A proline sits in the middle of a strand on this target's surface, stiff, nonpolar and without the backbone N–H that other residues can offer to a hydrogen bond. The target is the putative pre-16S rRNA nuclease from Candidatus Buchananbacteria. Both the shapes of the complexes and the verdicts on binding were computed from predicted structures, not measured.

Target sequence: MKLLGLDYGEAKIGLAIGDLDSGVATPYGVIKNLGWNNVIHEIKNISDQEGITKIIVGVPVNPASLESEQIRKIENFIWQLKAKTGLEVLGQDERFSTQAAQKLIAKNRAHDDEVSAMLILQNYFDSPSK

Starting binder, a helical minibinder of 71 residues: MTLVEEVKEYIKELKEEGSSKGRVLSSALLIHLERKGVESVFKAVKASRERFKDEQPERIFRFLERKADEQ

Predicted complex (target, then binder):
């Protein structure tokens, strides 16, 4: 069962791929965010090519920001991605993974968008409630 | 040196030599090593070998195979 992990950003979207059976996520690539339709179309094509069955989108949860516009953008993105791909698309809470991921990225000098996406997907695999 | 330290130093060395794609994979493998150890690195390399088409995943895979044979 192959999954795609997404780190959604206004300029770029990081992608990671993984297999639920192995429980391991790896970097896949980066998409420039040139517009909503283009991004969703590219993700649809990748999903078809790779045989993706589920997509995990990182959702920033920061109580101090409380920026409903950012949350609405990501929720709309998830909704449109579900509609276009026909796949299950889940938001993954990034509170702890974002802080831990930034420490690991800084420690290993791994400042790449697809590495961030890898950690989003890896945290989904490592979550005990799934 | 422990096996973890040997693997870490080898991946760091390859990271400095690699293409941009090889550098990204090497960075991901260092994170896997720190989170879950050598077995996680081995699984990640096996998953990546065909997709990256660069010599770095193959070099890391061969290094890990040799270390496993030395055990």
């Amino acid at each position: 069962m192959k999954l795609l992990g997404l780190d959604y950003g206004e300029a770029k979207i990081g992608l990671a791929i993984g297999d639920l059976d192995s429980g391991v996520a790896t970097p896949y690539g980066v998409i420039k965010n040139l517009g909503w339709n283009n991004v969703i179309h590219e993700i649809k094509n990748i999903s078809d090519q790779e045989g993706i069955t589920k997509i995990i989108v990182g959702v920033p949860v920061n109580p101090a920001s409380l920026e409903s516009e950012q949350i609405r953008k990501i929720e709309n993105f998830i909704w449109q991605l579900k509609a276009k791909t026909g796949l299950e698309v889940l938001g993954q809470d990034e509170r702890f993974s974002t802080q831990a991921a930034q420490k690991l990225i800084a420690k290993n000098r791994a400042h790449d968008d697809e590495v961030s996406a890898m950690l989003i997907l890896q945290n989904y695999f490592d979550s005990p409630s799934k | 040196m422990t096996l973890v330290e040997e693997v870490k130093e080898y991946i760091k060395e390859l990271k400095e030599e690699g293409s941009s794609k090889g550098r990204v994979l090497s960075s991901a493998l260092l994170i896997h090593l720190e989170r879950k150890g050598v077995e996680s690195v081995f699984k990640a390399v096996k998953a990546s070998r065909e997709r990256f088409k660069d010599e770095q995943p193959e070099r890391i895979f061969r290094f890990l195979e040799r270390k496993a044979d030395e055990q």

The proline is P27. Around it lie the target's V24, A25, T26 and Y28, the acidic D112 and E114, and a largely nonpolar helical surface formed by L104, M118 and L119, with D126 at its far end. The binder covered this site mainly with helix 2, while R51 on helix 3 reached T26, P27 and Y28. Every change below is in the binder, and each variant was compared with the current lead, the best design up to that point.

## S27D + I31L + K36F

Record for S27D + I31L + K36F, all on helix 2: a large predicted loss of affinity, so the starting design stayed the current lead. S27 had rested on the target's A110; D27 came close to D112, an acid beside an acid. L31 kept L104, M118 and L119 but lost N108. F36 touched Q122 and D126 without K36's salt bridge to D126. The charge changes probably hurt, though their shares cannot be separated.

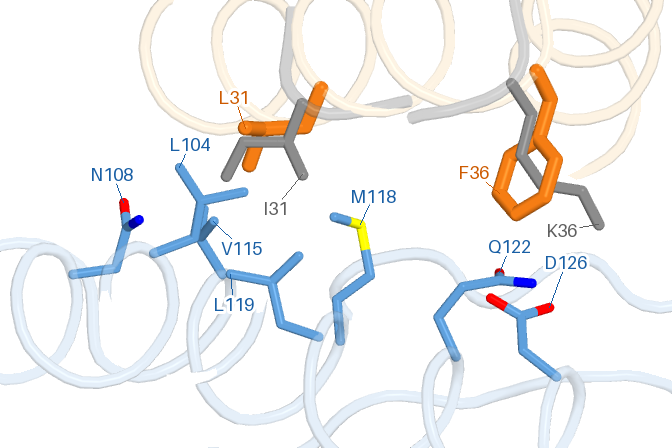
I31L and K36F beside the target's L104, M118, L119, Q122 and D126, with old side chains gray, new ones orange and target residues blue. Throughout, dashed lines are the polar contacts of just the one model drawn; only those that persist from model to model count as bonds in the text.

## L30E + R35E

In the L30E + R35E variant, the bond with the target was predicted to be stronger than in the current lead, and the variant became the new lead. Both positions are on helix 2. L30 had packed against the target's N108; E30 made no lasting contact. R35 had touched L104 and L119, bonded to N123 and paired with D126; E35 kept only L104. S48 gained contact with T26, but K15 lost its bonds to the backbone of N108 and R109. The contacts do not explain the improvement.

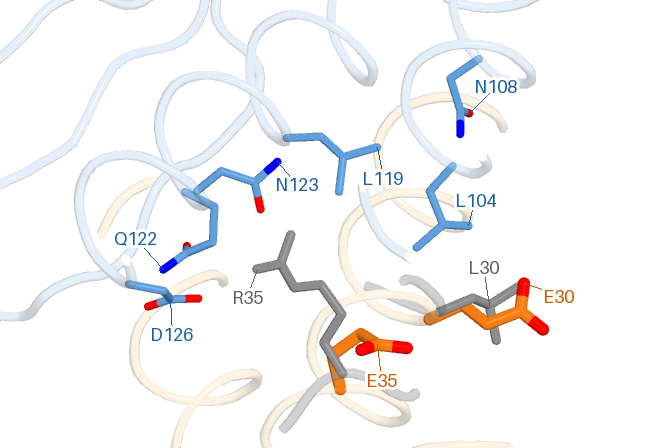
L30E and R35E beside the target's L104, N108, L119, N123 and D126.

## V24A + R51K

Engineered into the current lead, V24A + R51K was predicted to loosen binding to the target, and the lead was kept. On helix 2, V24 had packed on the target's P27 and E114; the smaller A24 reached only E114. On helix 3, R51 had bonded to T26 and to the backbone of P27 while lying against Y28. K51 stayed on Y28 and bonded to its backbone instead. Less nonpolar cover over P27 may have contributed.

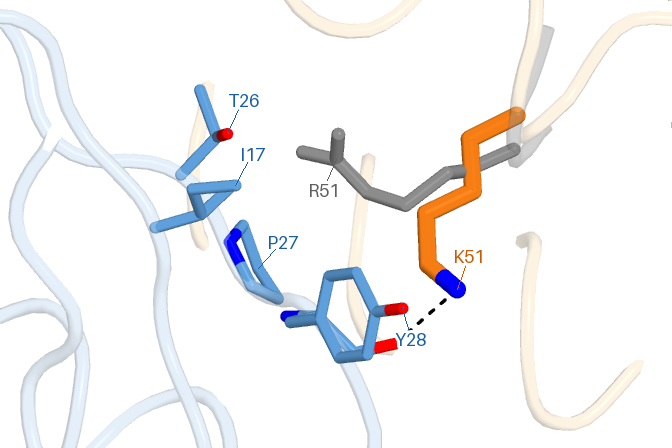
R51K beside the target's I17, T26, P27 and Y28.

## A28I + K43Y

With A28I + K43Y, the binder was predicted to bind the target much less tightly, and the lead did not change. A28, on helix 2, had fitted against the target's P27 and M118, and K43, on helix 3, against V24. The variant's placement was too uncertain for its new contacts to be read. Isoleucine's extra bulk may have been hard to fit where alanine had sat.

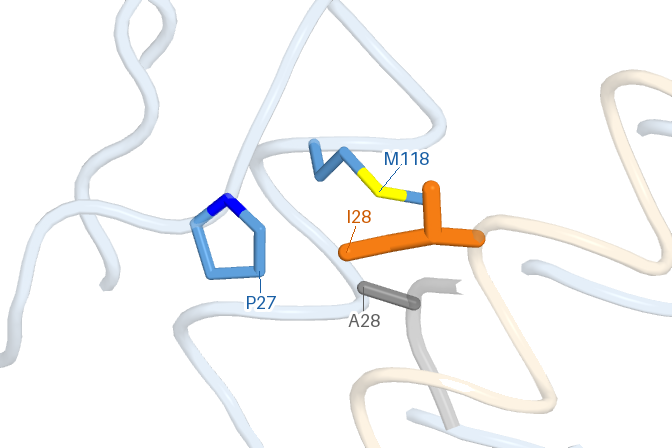
A28I beside the target's P27 and M118.

## V24Y + E35Q + R51K

Record for V24Y + E35Q + R51K: a large predicted loss of affinity, with the lead retained. Before the changes, V24 covered the target's P27 and E114, E35 touched L104, and R51 held T26 and the backbone of P27. No reliable placement emerged afterwards. Tyrosine is far larger than valine, which may have disturbed the packing at P27, but the three changes were not tested apart.

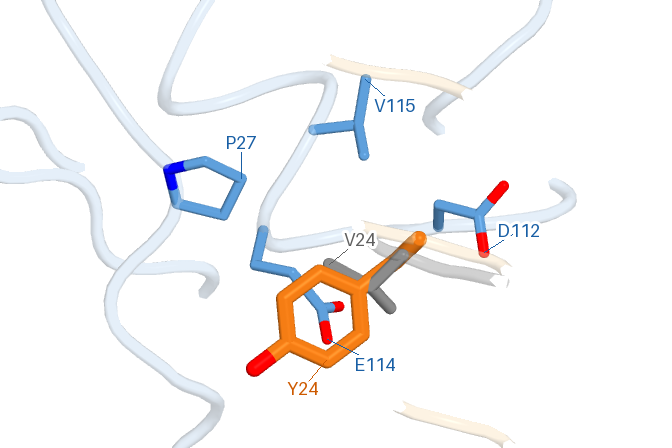
V24Y beside the target's P27, D112, E114 and V115.

## I31V + K36R + R51Y

In the I31V + K36R + R51Y variant, the bond with the target was predicted to be much weaker than in the current lead, which stood. V31 kept the target's M118 but lost L119. R36 preserved both the contact with Q122 and the salt bridge to D126. Y51 packed on I17 and Y28, without R51's bonds to T26 and the backbone of P27. Those missing polar bonds are a likely part of the cost.

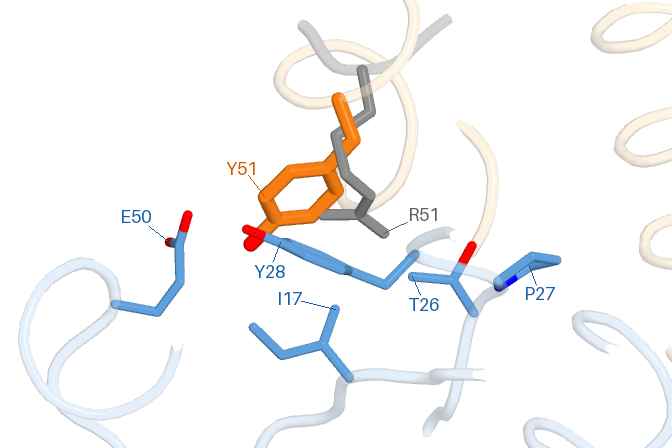
R51Y beside the target's I17, T26, P27 and Y28.

## I31A + A44F

Engineered into the current lead, I31A + A44F was predicted to loosen binding to the target, so the lead remained. On helix 2, I31 had packed on the target's M118 and L119; A31 kept only L119. On helix 3, A44 had lain just within reach of V24 and T26, whereas F44 covered T26 and P27. New bonds also appeared from S27 to D112 and from E35 to the backbone of A101, while R51 lost Y28. Alanine's smaller nonpolar surface may have outweighed these gains.

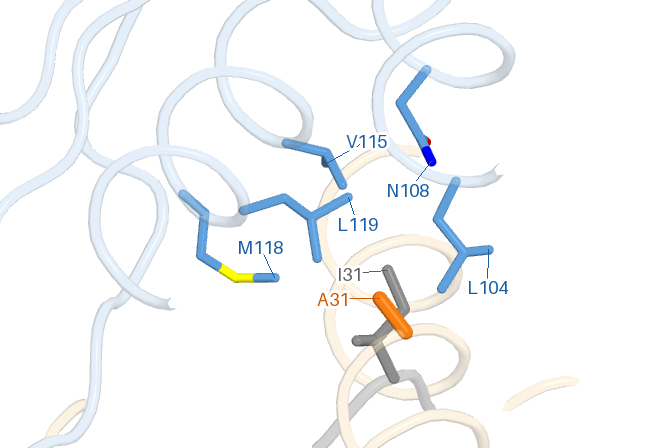
I31A beside the target's L104, M118 and L119.

## K15S + V24Q

With K15S + V24Q, the binder was predicted to bind the target much less tightly, and the lead carried on. Position 15, on helix 1, had no lasting contact before or after. At position 24, glutamine kept the target's E114 but lost P27. A polar side chain is probably a poor substitute for valine against proline.

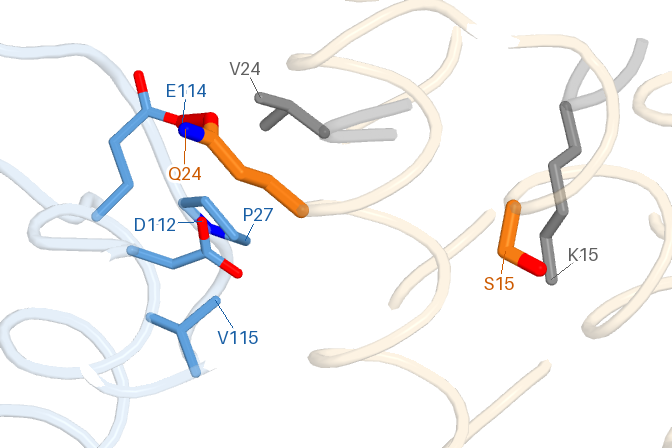
V24Q and K15S, with the target's P27, D112, E114 and V115.

## V24I + A28L + H32F

Record for V24I + A28L + H32F, three changes along helix 2: a large predicted loss of affinity, and no change of lead. V24 and A28 had shared the target's P27, with E114 and M118 on either side, while H32 packed on M118 and bonded to the backbone of A25. The new pose was unreliable. Added bulk at position 28 may have contributed, as may phenylalanine's inability to replace histidine's side-chain hydrogen bond.

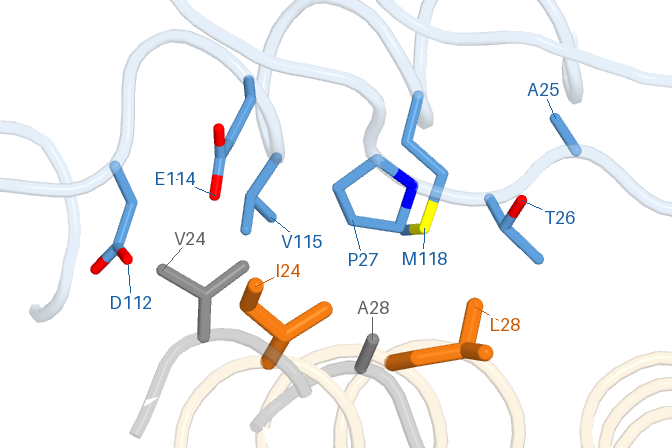
V24I and A28L beside the target's P27, D112, E114 and M118.

## H32S + K43G

In the H32S + K43G variant, the bond with the target was predicted to be much weaker than in the current lead, which was kept. H32 had joined M118 to the backbone of A25, both on the target, and K43 had packed on the target's V24. The model gave no trustworthy new contacts. Serine is polar but much smaller than histidine, so it may not have covered both roles.

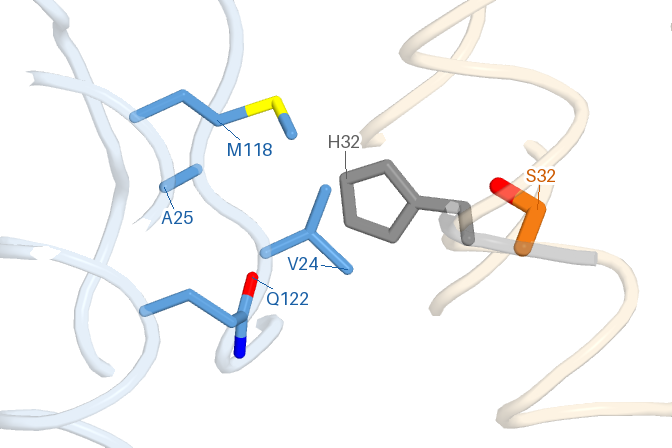
H32S, laid onto the earlier design's pose, beside the target's V24, A25, M118 and Q122.

## S40D + A44W + R51D

Engineered into the current lead, S40D + A44W + R51D was predicted to loosen binding to the target greatly, and the lead held. All three positions are on helix 3. S40 and A44 had lain at the edge of contact with the target's V24, A44 also nearing T26; R51 made the firm bonds to T26 and P27's backbone. The variant's pose was unclear. Aspartate is shorter than arginine and opposite in charge, so it probably could not stand in for it.

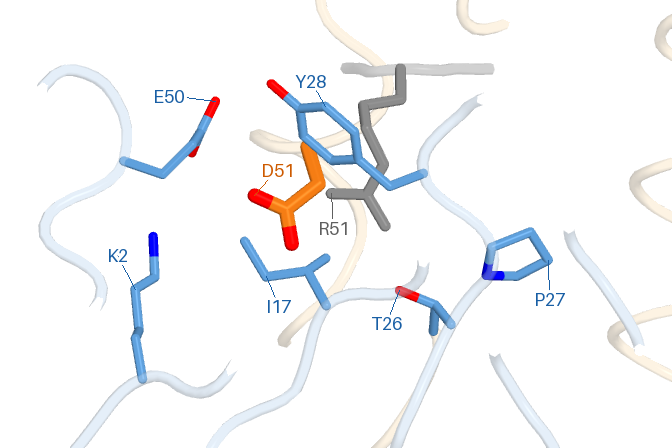
R51D, laid onto the earlier design's pose, beside the target's I17, T26, P27 and Y28.

## A44Q + R51L

With A44Q + R51L, the binder was predicted to bind the target much less tightly, leaving the lead in place. Q44 gained a bond to the backbone of the target's A25 and packed on T26. L51 rested on I17 and Y28, but R51's bonds to T26 and the backbone of P27 were gone. Leucine's side chain cannot form hydrogen bonds, a probable part of the loss.

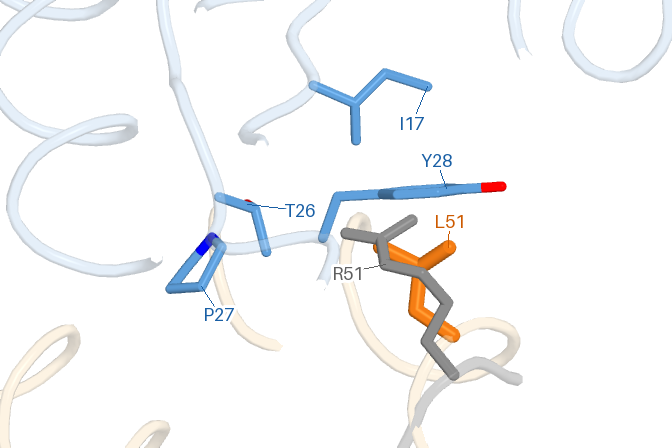
R51L beside the target's I17, T26, P27 and Y28.

## A28W + H32I

Record for A28W + H32I, both on helix 2: a large predicted loss of affinity, with the same lead going forward. A28 had sat on the target's P27 and M118; H32 had packed on M118 and bonded to the backbone of A25. The replacement contacts could not be read with confidence. Tryptophan may simply have been too large for alanine's place.

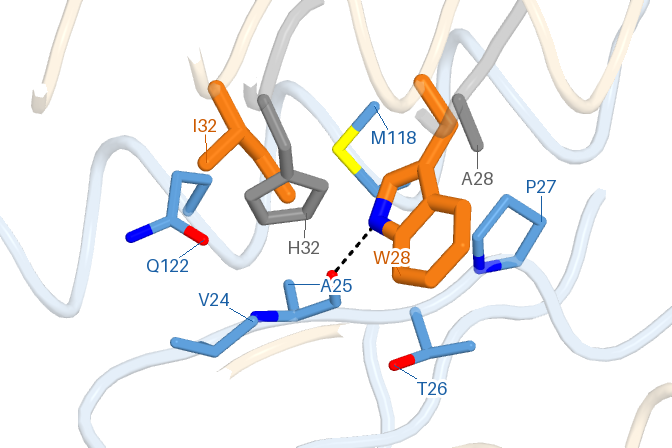
A28W and H32I beside the target's A25, P27, M118 and Q122.

## M1Q + S20R + S27N

In the M1Q + S20R + S27N variant, the bond with the target was predicted to be stronger than in the current lead, and this variant took over as lead. Position 1, in a loop, touched nothing before or after. On helix 2, S20 had been idle, but R20 formed a salt bridge with the target's E114. S27 had only skirted D112 and V115; N27 bonded to D112. I31 also regained L104, and E35 bonded to T98. Better polar matching to the acidic patch may explain the gain, though the changes came together.

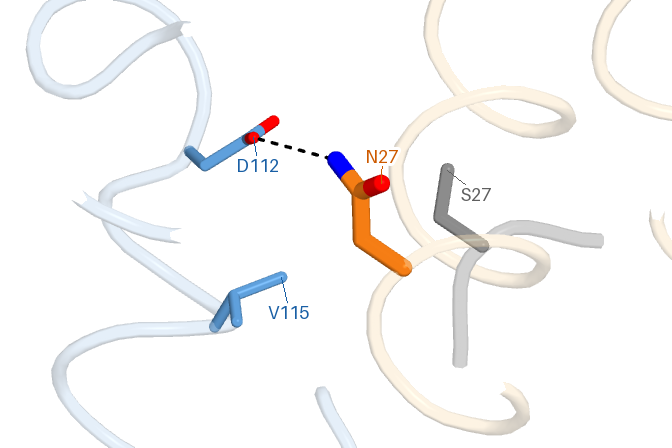
S27N beside the target's D112 and V115.

## V24I + E55P

Engineered into the current lead, V24I + E55P was predicted to loosen binding to the target, so the lead was unchanged. I24 kept the target's P27 and E114 and added D112. Position 55, on helix 3, had no lasting contact either way, but S48 lost T26. Proline tends to disrupt helices, so E55P may have acted indirectly.

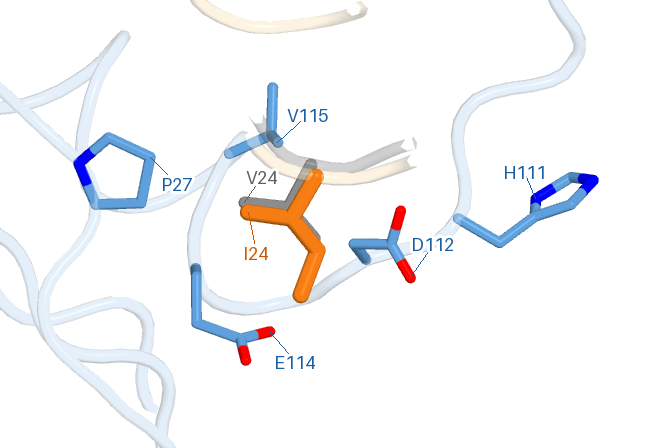
V24I beside the target's P27, D112 and E114.

## V24I + S40V

With V24I + S40V, the binder was predicted to bind the target much less tightly, and the lead persisted. V24 had covered the target's P27 and E114, while S40, on helix 3, only grazed V24. The new arrangement was not predicted reliably, and the earlier contacts do not show why so small a pair of changes cost so much.

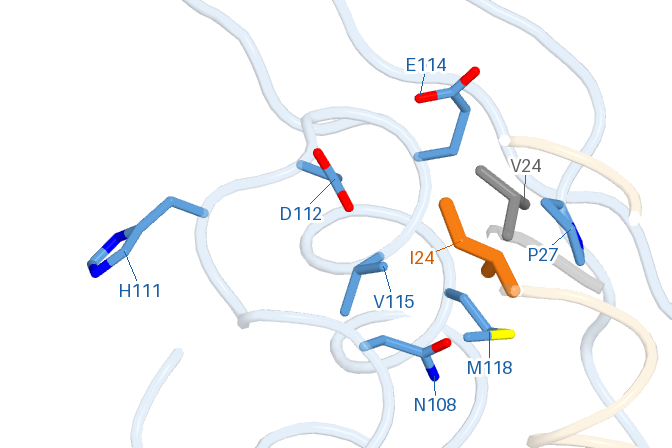
V24I beside the target's P27, D112, E114 and M118.

## A28D + E34W

Record for A28D + E34W, both on helix 2: a large predicted loss of affinity, with the lead preserved. A28 had packed on the target's P27 and M118, and E34 had come only marginally near A100. No dependable pose was found. Aspartate's charge probably suits those two nonpolar neighbors poorly.

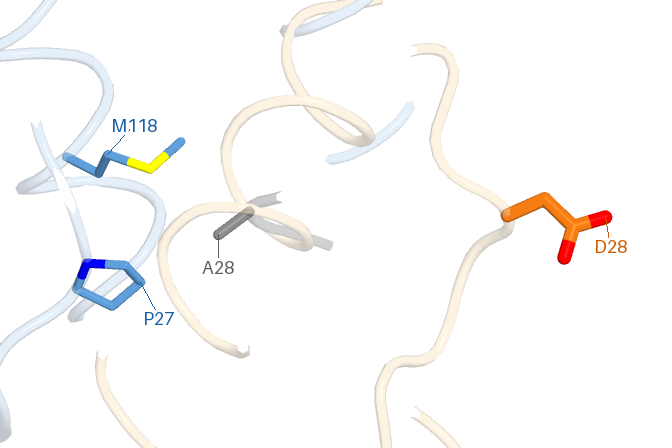
A28D, laid onto the earlier design's pose, beside the target's P27 and M118.

## R23S + N27R + H32F

In the R23S + N27R + H32F variant, the bond with the target was predicted to be weaker than in the current lead, which continued. S23 lost R23's salt bridge to the target's D112. R27 exchanged N27's bond to D112 for one to N108 and packed on V115. F32 kept V24 and M118 and added Q122, but lost the bond to A25's backbone. The lost polar contacts probably outweighed the added packing.

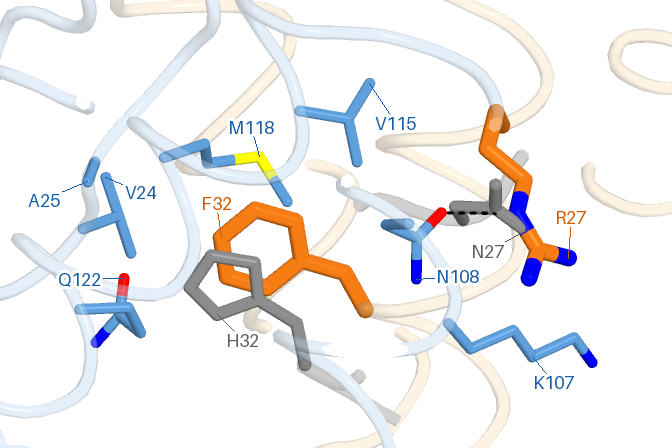
H32F and N27R beside the target's V24, A25, N108, V115, M118 and Q122.

## V24I + L25F + N27S

Engineered into the current lead, V24I + L25F + N27S was predicted to loosen binding to the target, and the lead again stayed. I24 held the target's P27 and E114 and added D112. Position 25 made no lasting contact before or after. S27 lost the bond to D112 and only brushed R109 and V115, a plausible reason for the decline.

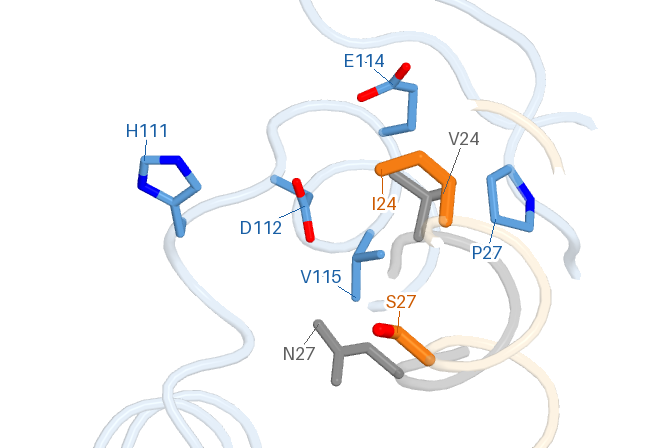
V24I and N27S beside the target's P27, D112, E114 and V115.

## The final design

The overall best was the M1Q + S20R + S27N variant, which also carried L30E and R35E. Its predicted binding was far better than the starting design's, and its interface was modelled with confidence.

Final binder: QTLVEEVKEYIKELKEEGSRKGRVLSNALEIHLEEKGVESVFKAVKASRERFKDEQPERIFRFLERKADEQ

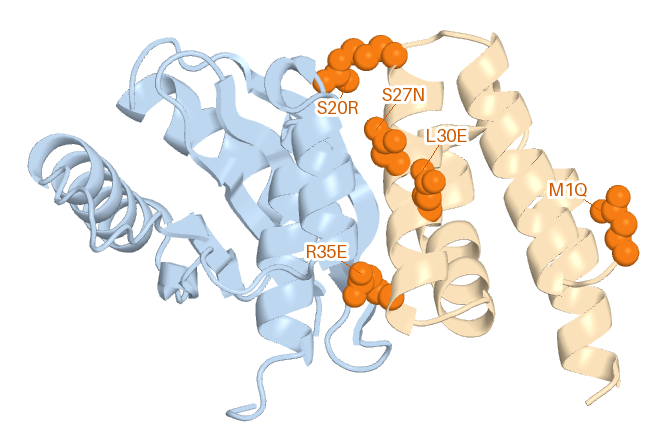
The whole final complex, target pale blue and binder pale orange, with side chains that differ from the start shown as orange spheres.

## What this target wants

The predictions favor a compact, nonpolar center on helix 2. Valine at 24 and alanine at 28 suit the target's P27 and its neighbors E114 and M118. Every replacement tried at either position came with a predicted loss, even isoleucine at 24, which could add a contact. Isoleucine at 31 suits L104, M118 and L119; leucine, valine and alanine appeared only in weaker variants.

Around that center, polar side chains need specific partners. H32 combines packing on M118 with a bond to A25's backbone. R51 bonds to T26 and P27's backbone while lying on Y28, and none of its substitutes kept both bonds in a readable pose. Arginine at 20 and 23 and asparagine at 27 answer the acidic E114 and D112, while K36 pairs with D126. Glutamates at 30 and 35 belong to the favored design, though the contacts do not fully show why.

The predictions advise against bulk or charge at 28, a polar side chain at 24, an acid at 27 facing D112, and trading R51's bonds for packing alone. Because every variant combined changes, these are leanings rather than isolated effects.